Engineer: The binder covers a helix, a strand and nearby loops on hydrogenase maturation factor HypA from Corynebacterium.

The target sequence is: MHELGLLTSVVEKIAEVCPGRTVTKVSMRVGDRSGVVYDSLIAAWPVASAATQCEGAELDAELIVSTVYCPTCEAEHEIDEFYALTCPVCGTPTADLRHGREFEISSIEVNAEGES

The starting minibinder is: MSYKELVKELKLLKKLNKKAGKGGVTIYIEEDEDGNVALFFKYPEGPKSKVIIVSPEKALEIIRKYPNAPIYFDEDGKILQ

Folding the sequences together gives this model.
């Protein structure tokens, strides 16, 4: 599963940053154009986290809506994940996707050092 | 901005900060393998710590919101004093 492999890499990153700590919560930002199926990501978390520092930890994945910047409007506009990269207000073509491709850890909660 | 530049800015910020560490949170800063910064927010009485991983530029922005927090960084392997 693509999402399982991605989450395994997330768990490995957490082990790099917080070695030996018991993790209680992982918060993530996941864009709706990231290539990640959100429900599959949520379903894969118990498997990816099992027998690791993250076992039993909550995954709080925030879905980030795609936005484009329109130079004509001088503003960002939300678009759905299948909309063409154009301004939904004035139709100006834009390749300036400001949000929607995120796949990142936003925060990690760990127990006090030495807790198991 | 590089991690080295961040450390330089934080040293300057500490020189200008005249208020003691109020509020109970201590911030530890480490560079990760990708050139990003791990910020560890530790409370003296709390059972948990919060860790975020951000760019050096974002780290500076965040730290400026905690002007009274003691800040420790691994410059010579001396994070804890």
């Amino acid at each position: 599963m693509h999402e399982l492999g991605l989450l395994t890499s997330v768990v490995e990153k957490i082990a790099e940053v917080c070695p030996g700590r018991t993790v209680t919560k992982v918060s993530m930002r996941v864009g709706d154009r990231s290539g990640v199926v959100y429900d599959s990501l949520i379903a894969a978390w118990p498997v990816a986290s099992a027998a690791t520092q993250c076992e039993g930890a909550e995954l709080d994945a925030e879905l980030i809506v795609s936005t484009v910047y329109c130079p004509t409007c001088e503003a960002e506009h939300e678009i759905d994940e299948f909309y063409a990269l154009t301004c939904p207000v004035c139709g100006t073509p834009t390749a300036d996707l400001r949000h929607g491709r995120e796949f990142e850890i936003s925060s990690i909660e760990v127990n006090a050092e030495g807790e198991s | 901005m590089s991690y080295k530049e961040l450390v330089k800015e934080l040293k300057l910020l500490k020189k200008l900060n005249k208020k003691a560490g109020k509020g109970g949170v201590t911030i530890y800063i480490e560079e990760d393998e990708d050139g990003n910064v791990a910020l560890f927010f530790k409370y003296p009485e709390g059972p948990k710590s919060k860790v975020i991983i951000v760019s050096p530029e974002k780290a500076l922005e965040i730290i400026r919101k905690y002007p009274n927090a003691p800040i420790y960084f691994d410059e010579d392997g001396k994070i804890l004093q």

How do they meet?

Analyst: The binder's third strand pairs with the target strand through backbone hydrogen bonds, while other binder residues face the helix bearing Lys13, Glu16 and Val17. Every structure, gain and loss here is computed rather than measured.

Engineer: Is K48R good or bad for binding?

Analyst: Bad, by prediction. Binder Lys48, on the third strand, rests against target Thr24. Arginine keeps the charge, but the variant cannot be placed reliably, so the cause is unclear.

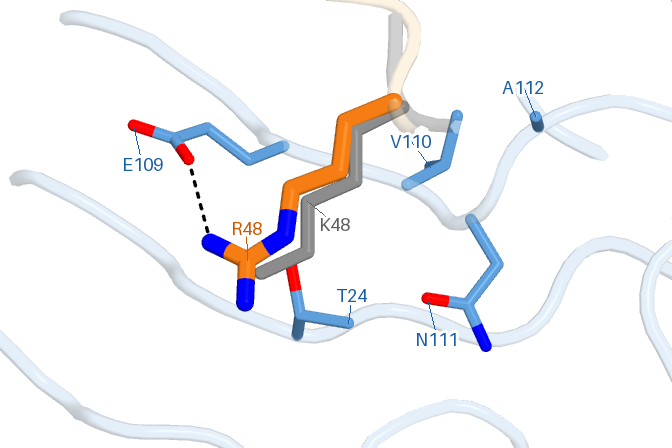
K48R near target Thr24 and Glu109, with the old side chain gray, the new one orange and target residues blue. In every panel, a dashed line is a polar contact in that particular model; a bond that most other predictions lack is treated as absent in the text.

Engineer: Does E45D with V51F make a better binder?

Analyst: No, a far poorer one is predicted. Binder Glu45, in a loop, has no lasting contact, whereas Val51 touches target Cys18 and pairs with the Ile108 backbone. A ring might crowd that pairing, though neither mutation is isolated.

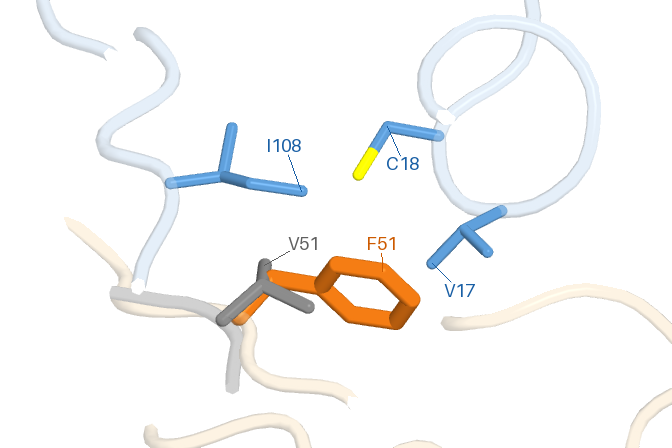
V51F overlaid on the earlier pose, beside target Val17, Cys18 and Ile108.

Engineer: Does I53M strengthen binding?

Analyst: No, predicted binding weakens sharply. Binder Ile53, on the third strand, lies against target Lys13 and Val17. Its branched shape may suit both strand and contact better than flexible methionine.

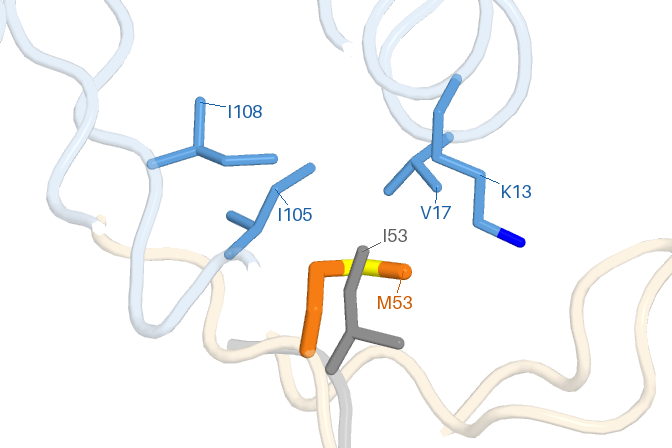
I53M among target Lys13, Val17, Ile105 and Ile108.

Engineer: Is E33Y good or bad?

Analyst: Very bad for modelled binding. Binder loop residue Glu33 touches target Glu16 and makes a backbone hydrogen bond to it, despite their like charges. Tyrosine removes the repulsion but yields no dependable pose; perhaps its ring fits poorly.

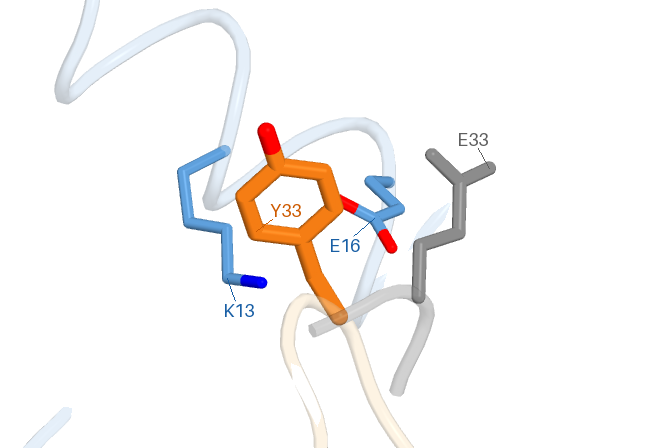
E33Y overlaid on the earlier pose, near target Lys13 and Glu16.

Engineer: Is the variant with P47E and I52N a better binder?

Analyst: No, it is expected to be much poorer. Binder Pro47 shares a backbone hydrogen bond with target Ala112, and binder Ile52 meets target Ser107. Losing either proline's rigidity in the loop or isoleucine's strand preference could loosen the pairing.

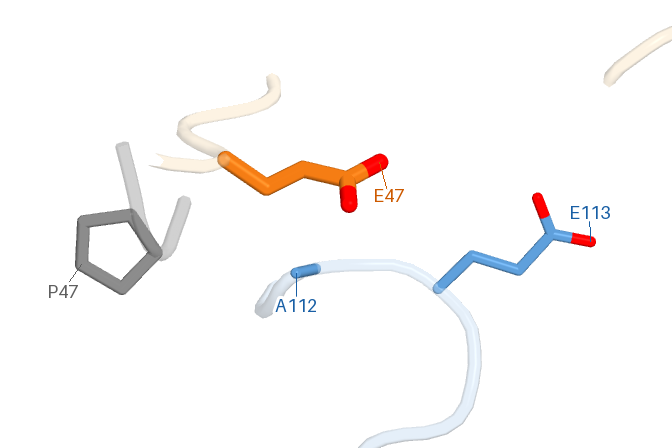
P47E overlaid on the earlier pose, near target Ala112 and Glu113.

Engineer: Do A38M and G46Q bring stronger binding?

Analyst: No, computed binding falls steeply. On the binder, second-strand Ala38 grazes target Val17, and loop Gly46 has no stable contact. Methionine may lack room, or the loop may accommodate glutamine poorly.

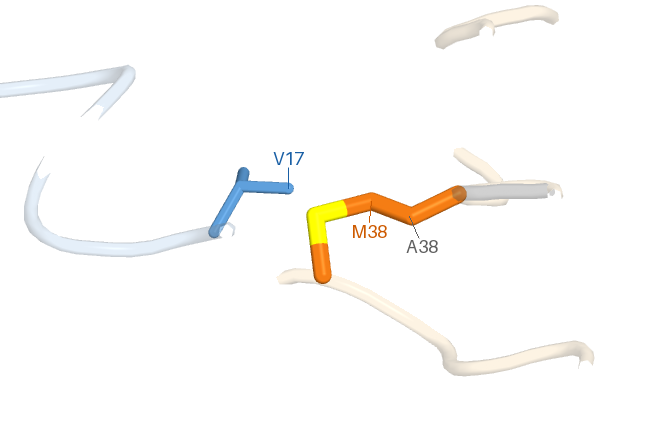
A38M overlaid on the earlier pose, beside target Val17.

Engineer: Good or bad: V51I with I52F?

Analyst: Bad, the prediction says. Both mutations enlarge third-strand side chains, which face target Cys18 and Ser107 respectively. Crowding is plausible, but there is no trustworthy pose to show it.

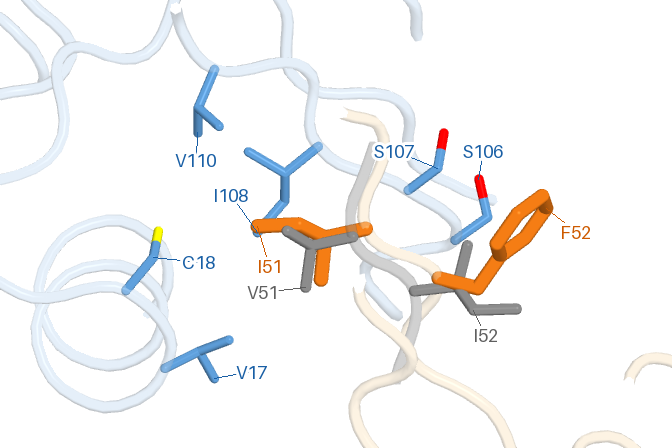
V51I and I52F near target Cys18, Ser107 and Ile108.

Engineer: Does D32S make a better binder?

Analyst: No, a much poorer one is predicted. Binder Asp32, on the first strand, forms a salt bridge with target Lys13. Neutral serine cannot, which suggests that this charge pair matters.

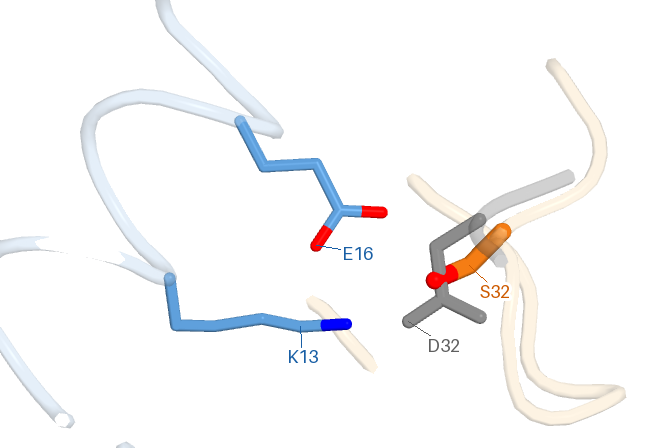
D32S overlaid on the earlier pose, near target Lys13 and Glu16.

Engineer: Does E33K strengthen binding?

Analyst: Yes, stronger binding is predicted, and this variant replaces the start as the current lead. Binder Lys33 keeps the contact and backbone hydrogen bond with target Glu16, without the repulsion. Since tyrosine also removes the negative charge, lysine's positive charge or flexibility probably matters too, although no salt bridge appears.

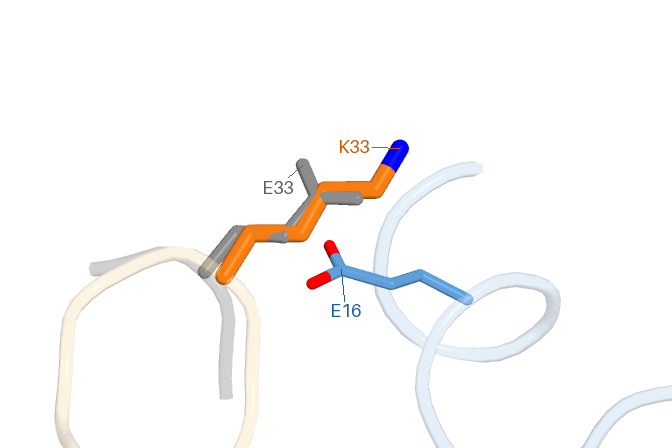
E33K beside target Glu16.

Engineer: Is I52H good or bad for the current lead?

Analyst: Very bad, as modelled. Binder Ile52 sits against target Ser107. Histidine is more polar and less inclined to form strands, which may unsettle the pairing.

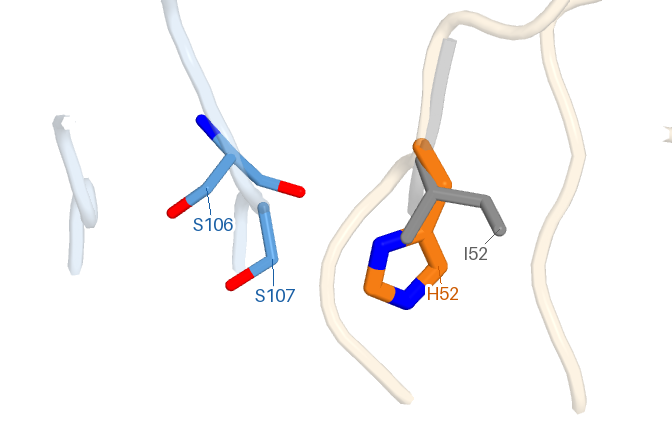
I52H overlaid on the earlier pose, near target Ser106 and Ser107.

Engineer: Is the K48M version a better binder?

Analyst: No, it is predicted to be poorer. Binder Lys48 leans on target Thr24, whereas methionine only brushes it and the stretch from Glu109 to Ala112. Those glancing touches may not repay the lost packing or charge.

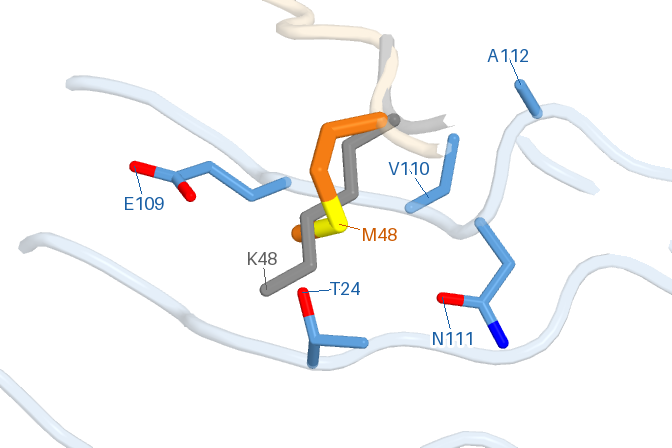
K48M near target Thr24 and Glu109 through Ala112.

Engineer: Do K33F and I52Y give stronger binding?

Analyst: No, expected binding is far weaker. Rings replace the binder's lysine at target Glu16 and its isoleucine at target Ser107. Earlier rings at both positions also fare badly, so either could be responsible.

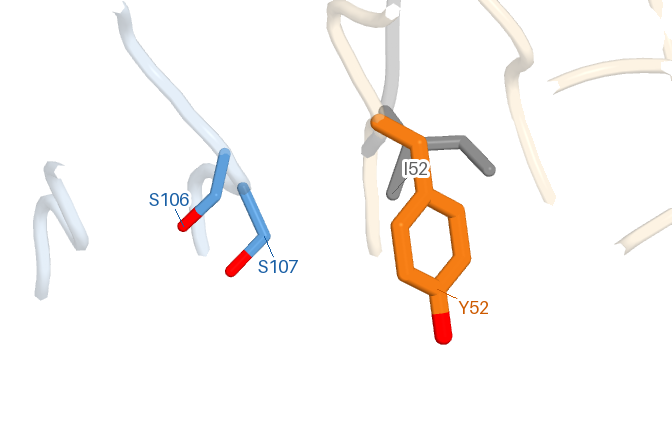
I52Y beside target Ser106 and Ser107.

Engineer: Good or bad: K50S with V51F?

Analyst: Very bad, by prediction. Serine may lose binder Lys50's contact with target Ser107, while phenylalanine may crowd target Cys18. Their effects cannot be separated.

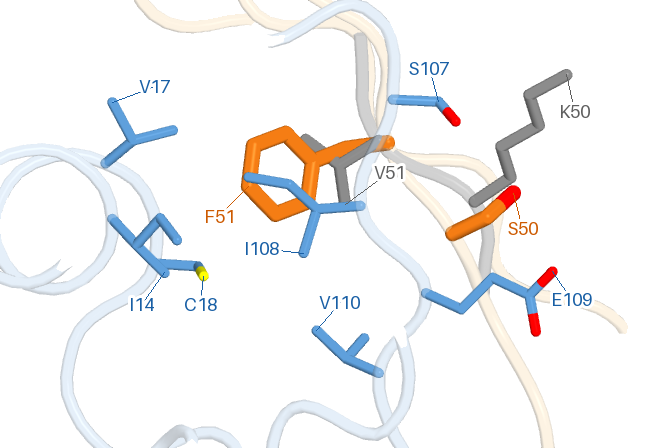
K50S and V51F near target Val17, Cys18, Ser107 and Ile108.

Engineer: Do D32H and P47L make a better binder?

Analyst: No, a poorer one is predicted, and it sits differently. Binder His32 trades the salt bridge with target Lys13 for a hydrogen bond to the Val17 backbone. Binder Leu47 loses proline's backbone bond to target Ala112 and finds no lasting partner. Either loss could contribute.

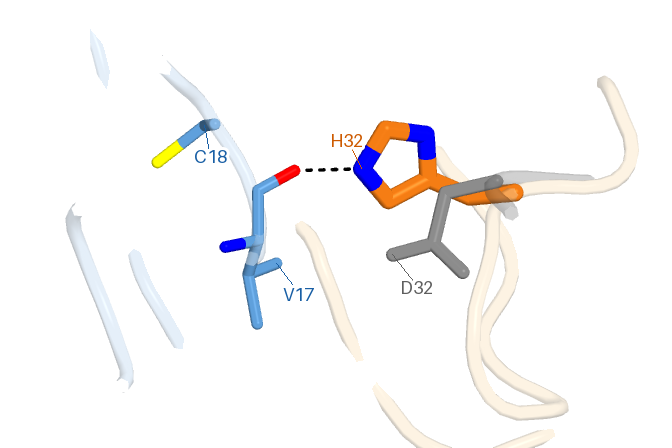
D32H near target Val17 and Cys18, with the old binder overlaid on the new pose.

Engineer: Does K33E with V51A strengthen binding?

Analyst: No, modelled binding drops greatly. Glutamate presumably restores the repulsion with target Glu16, and alanine may be too small to fill the space by target Cys18.

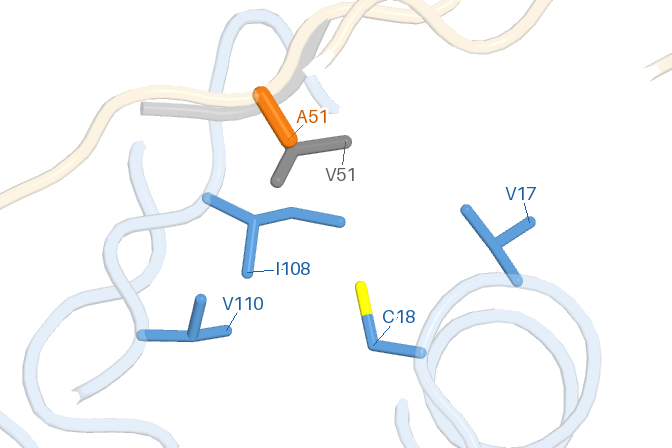
V51A overlaid on the earlier pose, near target Cys18, Ile108 and Val110.

Engineer: Is K33T with V51F good or bad?

Analyst: Very bad for predicted binding. Threonine gives up lysine's reach and charge beside target Glu16, and the ring again replaces the valine facing target Cys18. Every variant with V51F does badly, though each carries another mutation.

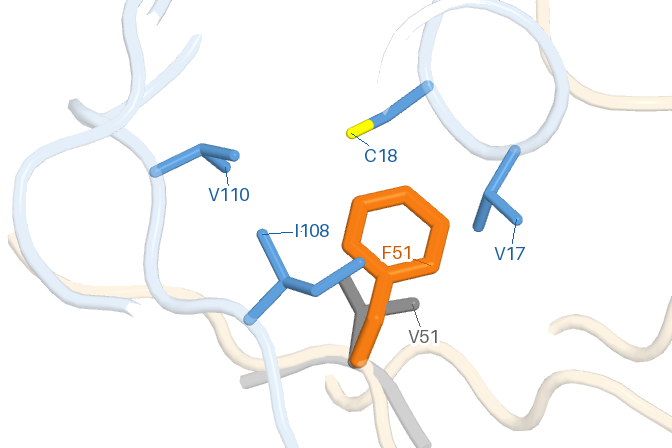
V51F among target Val17, Cys18, Ile108 and Val110.

Engineer: Is the variant with G46K and S49I a better binder?

Analyst: Yes, it is predicted to be better, and it becomes the current lead. Binder Ile49, on the third strand, keeps serine's backbone bond with target Val110 and adds packing against Val110 and Ala112. Binder Lys46 just skims that alanine. A strand-favoring hydrophobic residue meeting nonpolar neighbors is a plausible explanation, but the gain belongs to the pair.

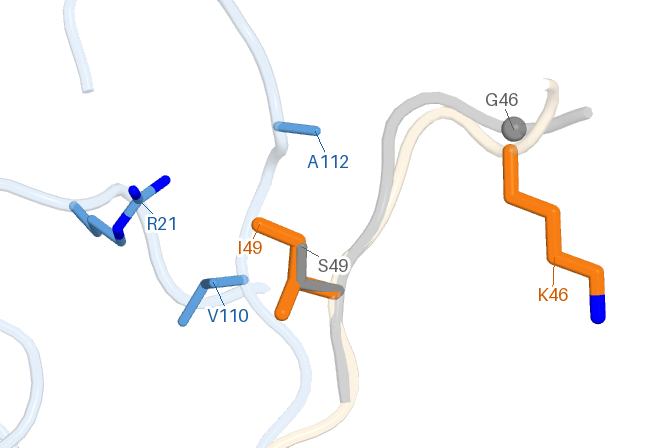
G46K and S49I near target Arg21, Val110 and Ala112.

Engineer: Do K48M and L80F bring stronger binding?

Analyst: Yes, computed binding strengthens, and both join the current lead. Binder loop residue Leu80 makes a backbone hydrogen bond to target Arg21; Phe80 instead nestles against target Cys18, Pro19, Arg21 and Val110, while binder Phe40 loses touch with Cys18. Binder position 48 shifts its contact from target Thr24 to Glu109. K48M alone hurts an earlier lead, so the ring covering this largely nonpolar patch may be what helps, but no variant isolates it.

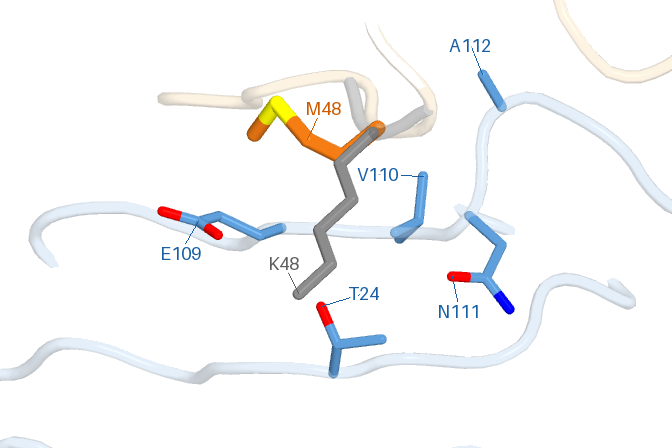
K48M beside target Thr24, Glu109 and Val110.

Engineer: Good or bad: D32A with I49K?

Analyst: Very bad, by prediction, and the pose changes. Binder Ala32 loses the salt bridge to target Lys13. Binder Lys49 loses the backbone bond to target Val110 and only grazes Ala112. Weakening the hold on both helix and strand probably explains the drop.

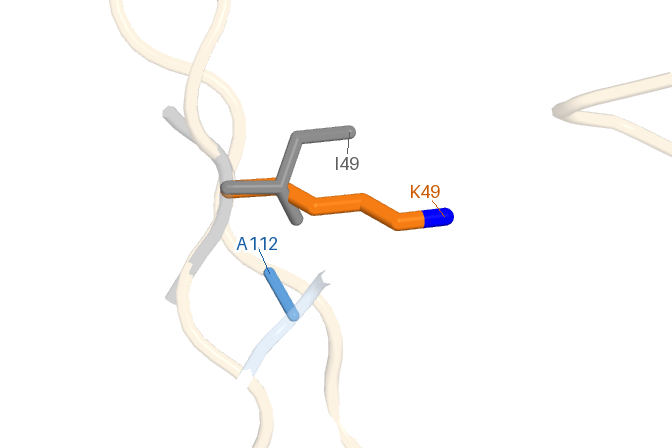
I49K near target Ala112, with the old binder overlaid on the new pose.

Engineer: Which design is best overall?

Analyst: The one carrying E33K, G46K, K48M, S49I and L80F. It is predicted to bind far better than the start, with a confidently modelled interface.

Its sequence is: MSYKELVKELKLLKKLNKKAGKGGVTIYIEEDKDGNVALFFKYPEKPMIKVIIVSPEKALEIIRKYPNAPIYFDEDGKIFQ

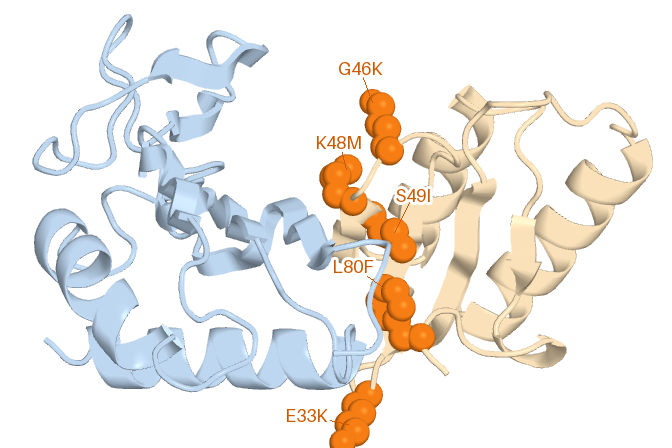
The final complex, with the target pale blue, the binder pale orange and side chains that differ from the start as orange spheres.

Engineer: What does this target want from a binder?

Analyst: The predictions favor backbone pairing from binder Pro47, Ile49 and Val51 to target Ala112, Val110 and Ile108, with branched hydrophobic side chains at binder positions 49, 51, 52 and 53. At the helix, they favor binder Asp32 against target Lys13, which the unvaried binder Asp34 also bridges, and binder Lys33 beside target Glu16. Binder Phe80, introduced together with Met48, covers the patch around target Cys18 and Pro19.

They disfavor removing the acid at binder position 32, placing an acid or ring at 33, and swapping out the isoleucines at 52 and 53. Replacing Pro47, resizing Val51 or putting lysine at 49 also looks unfavorable, though that evidence comes only from paired mutations.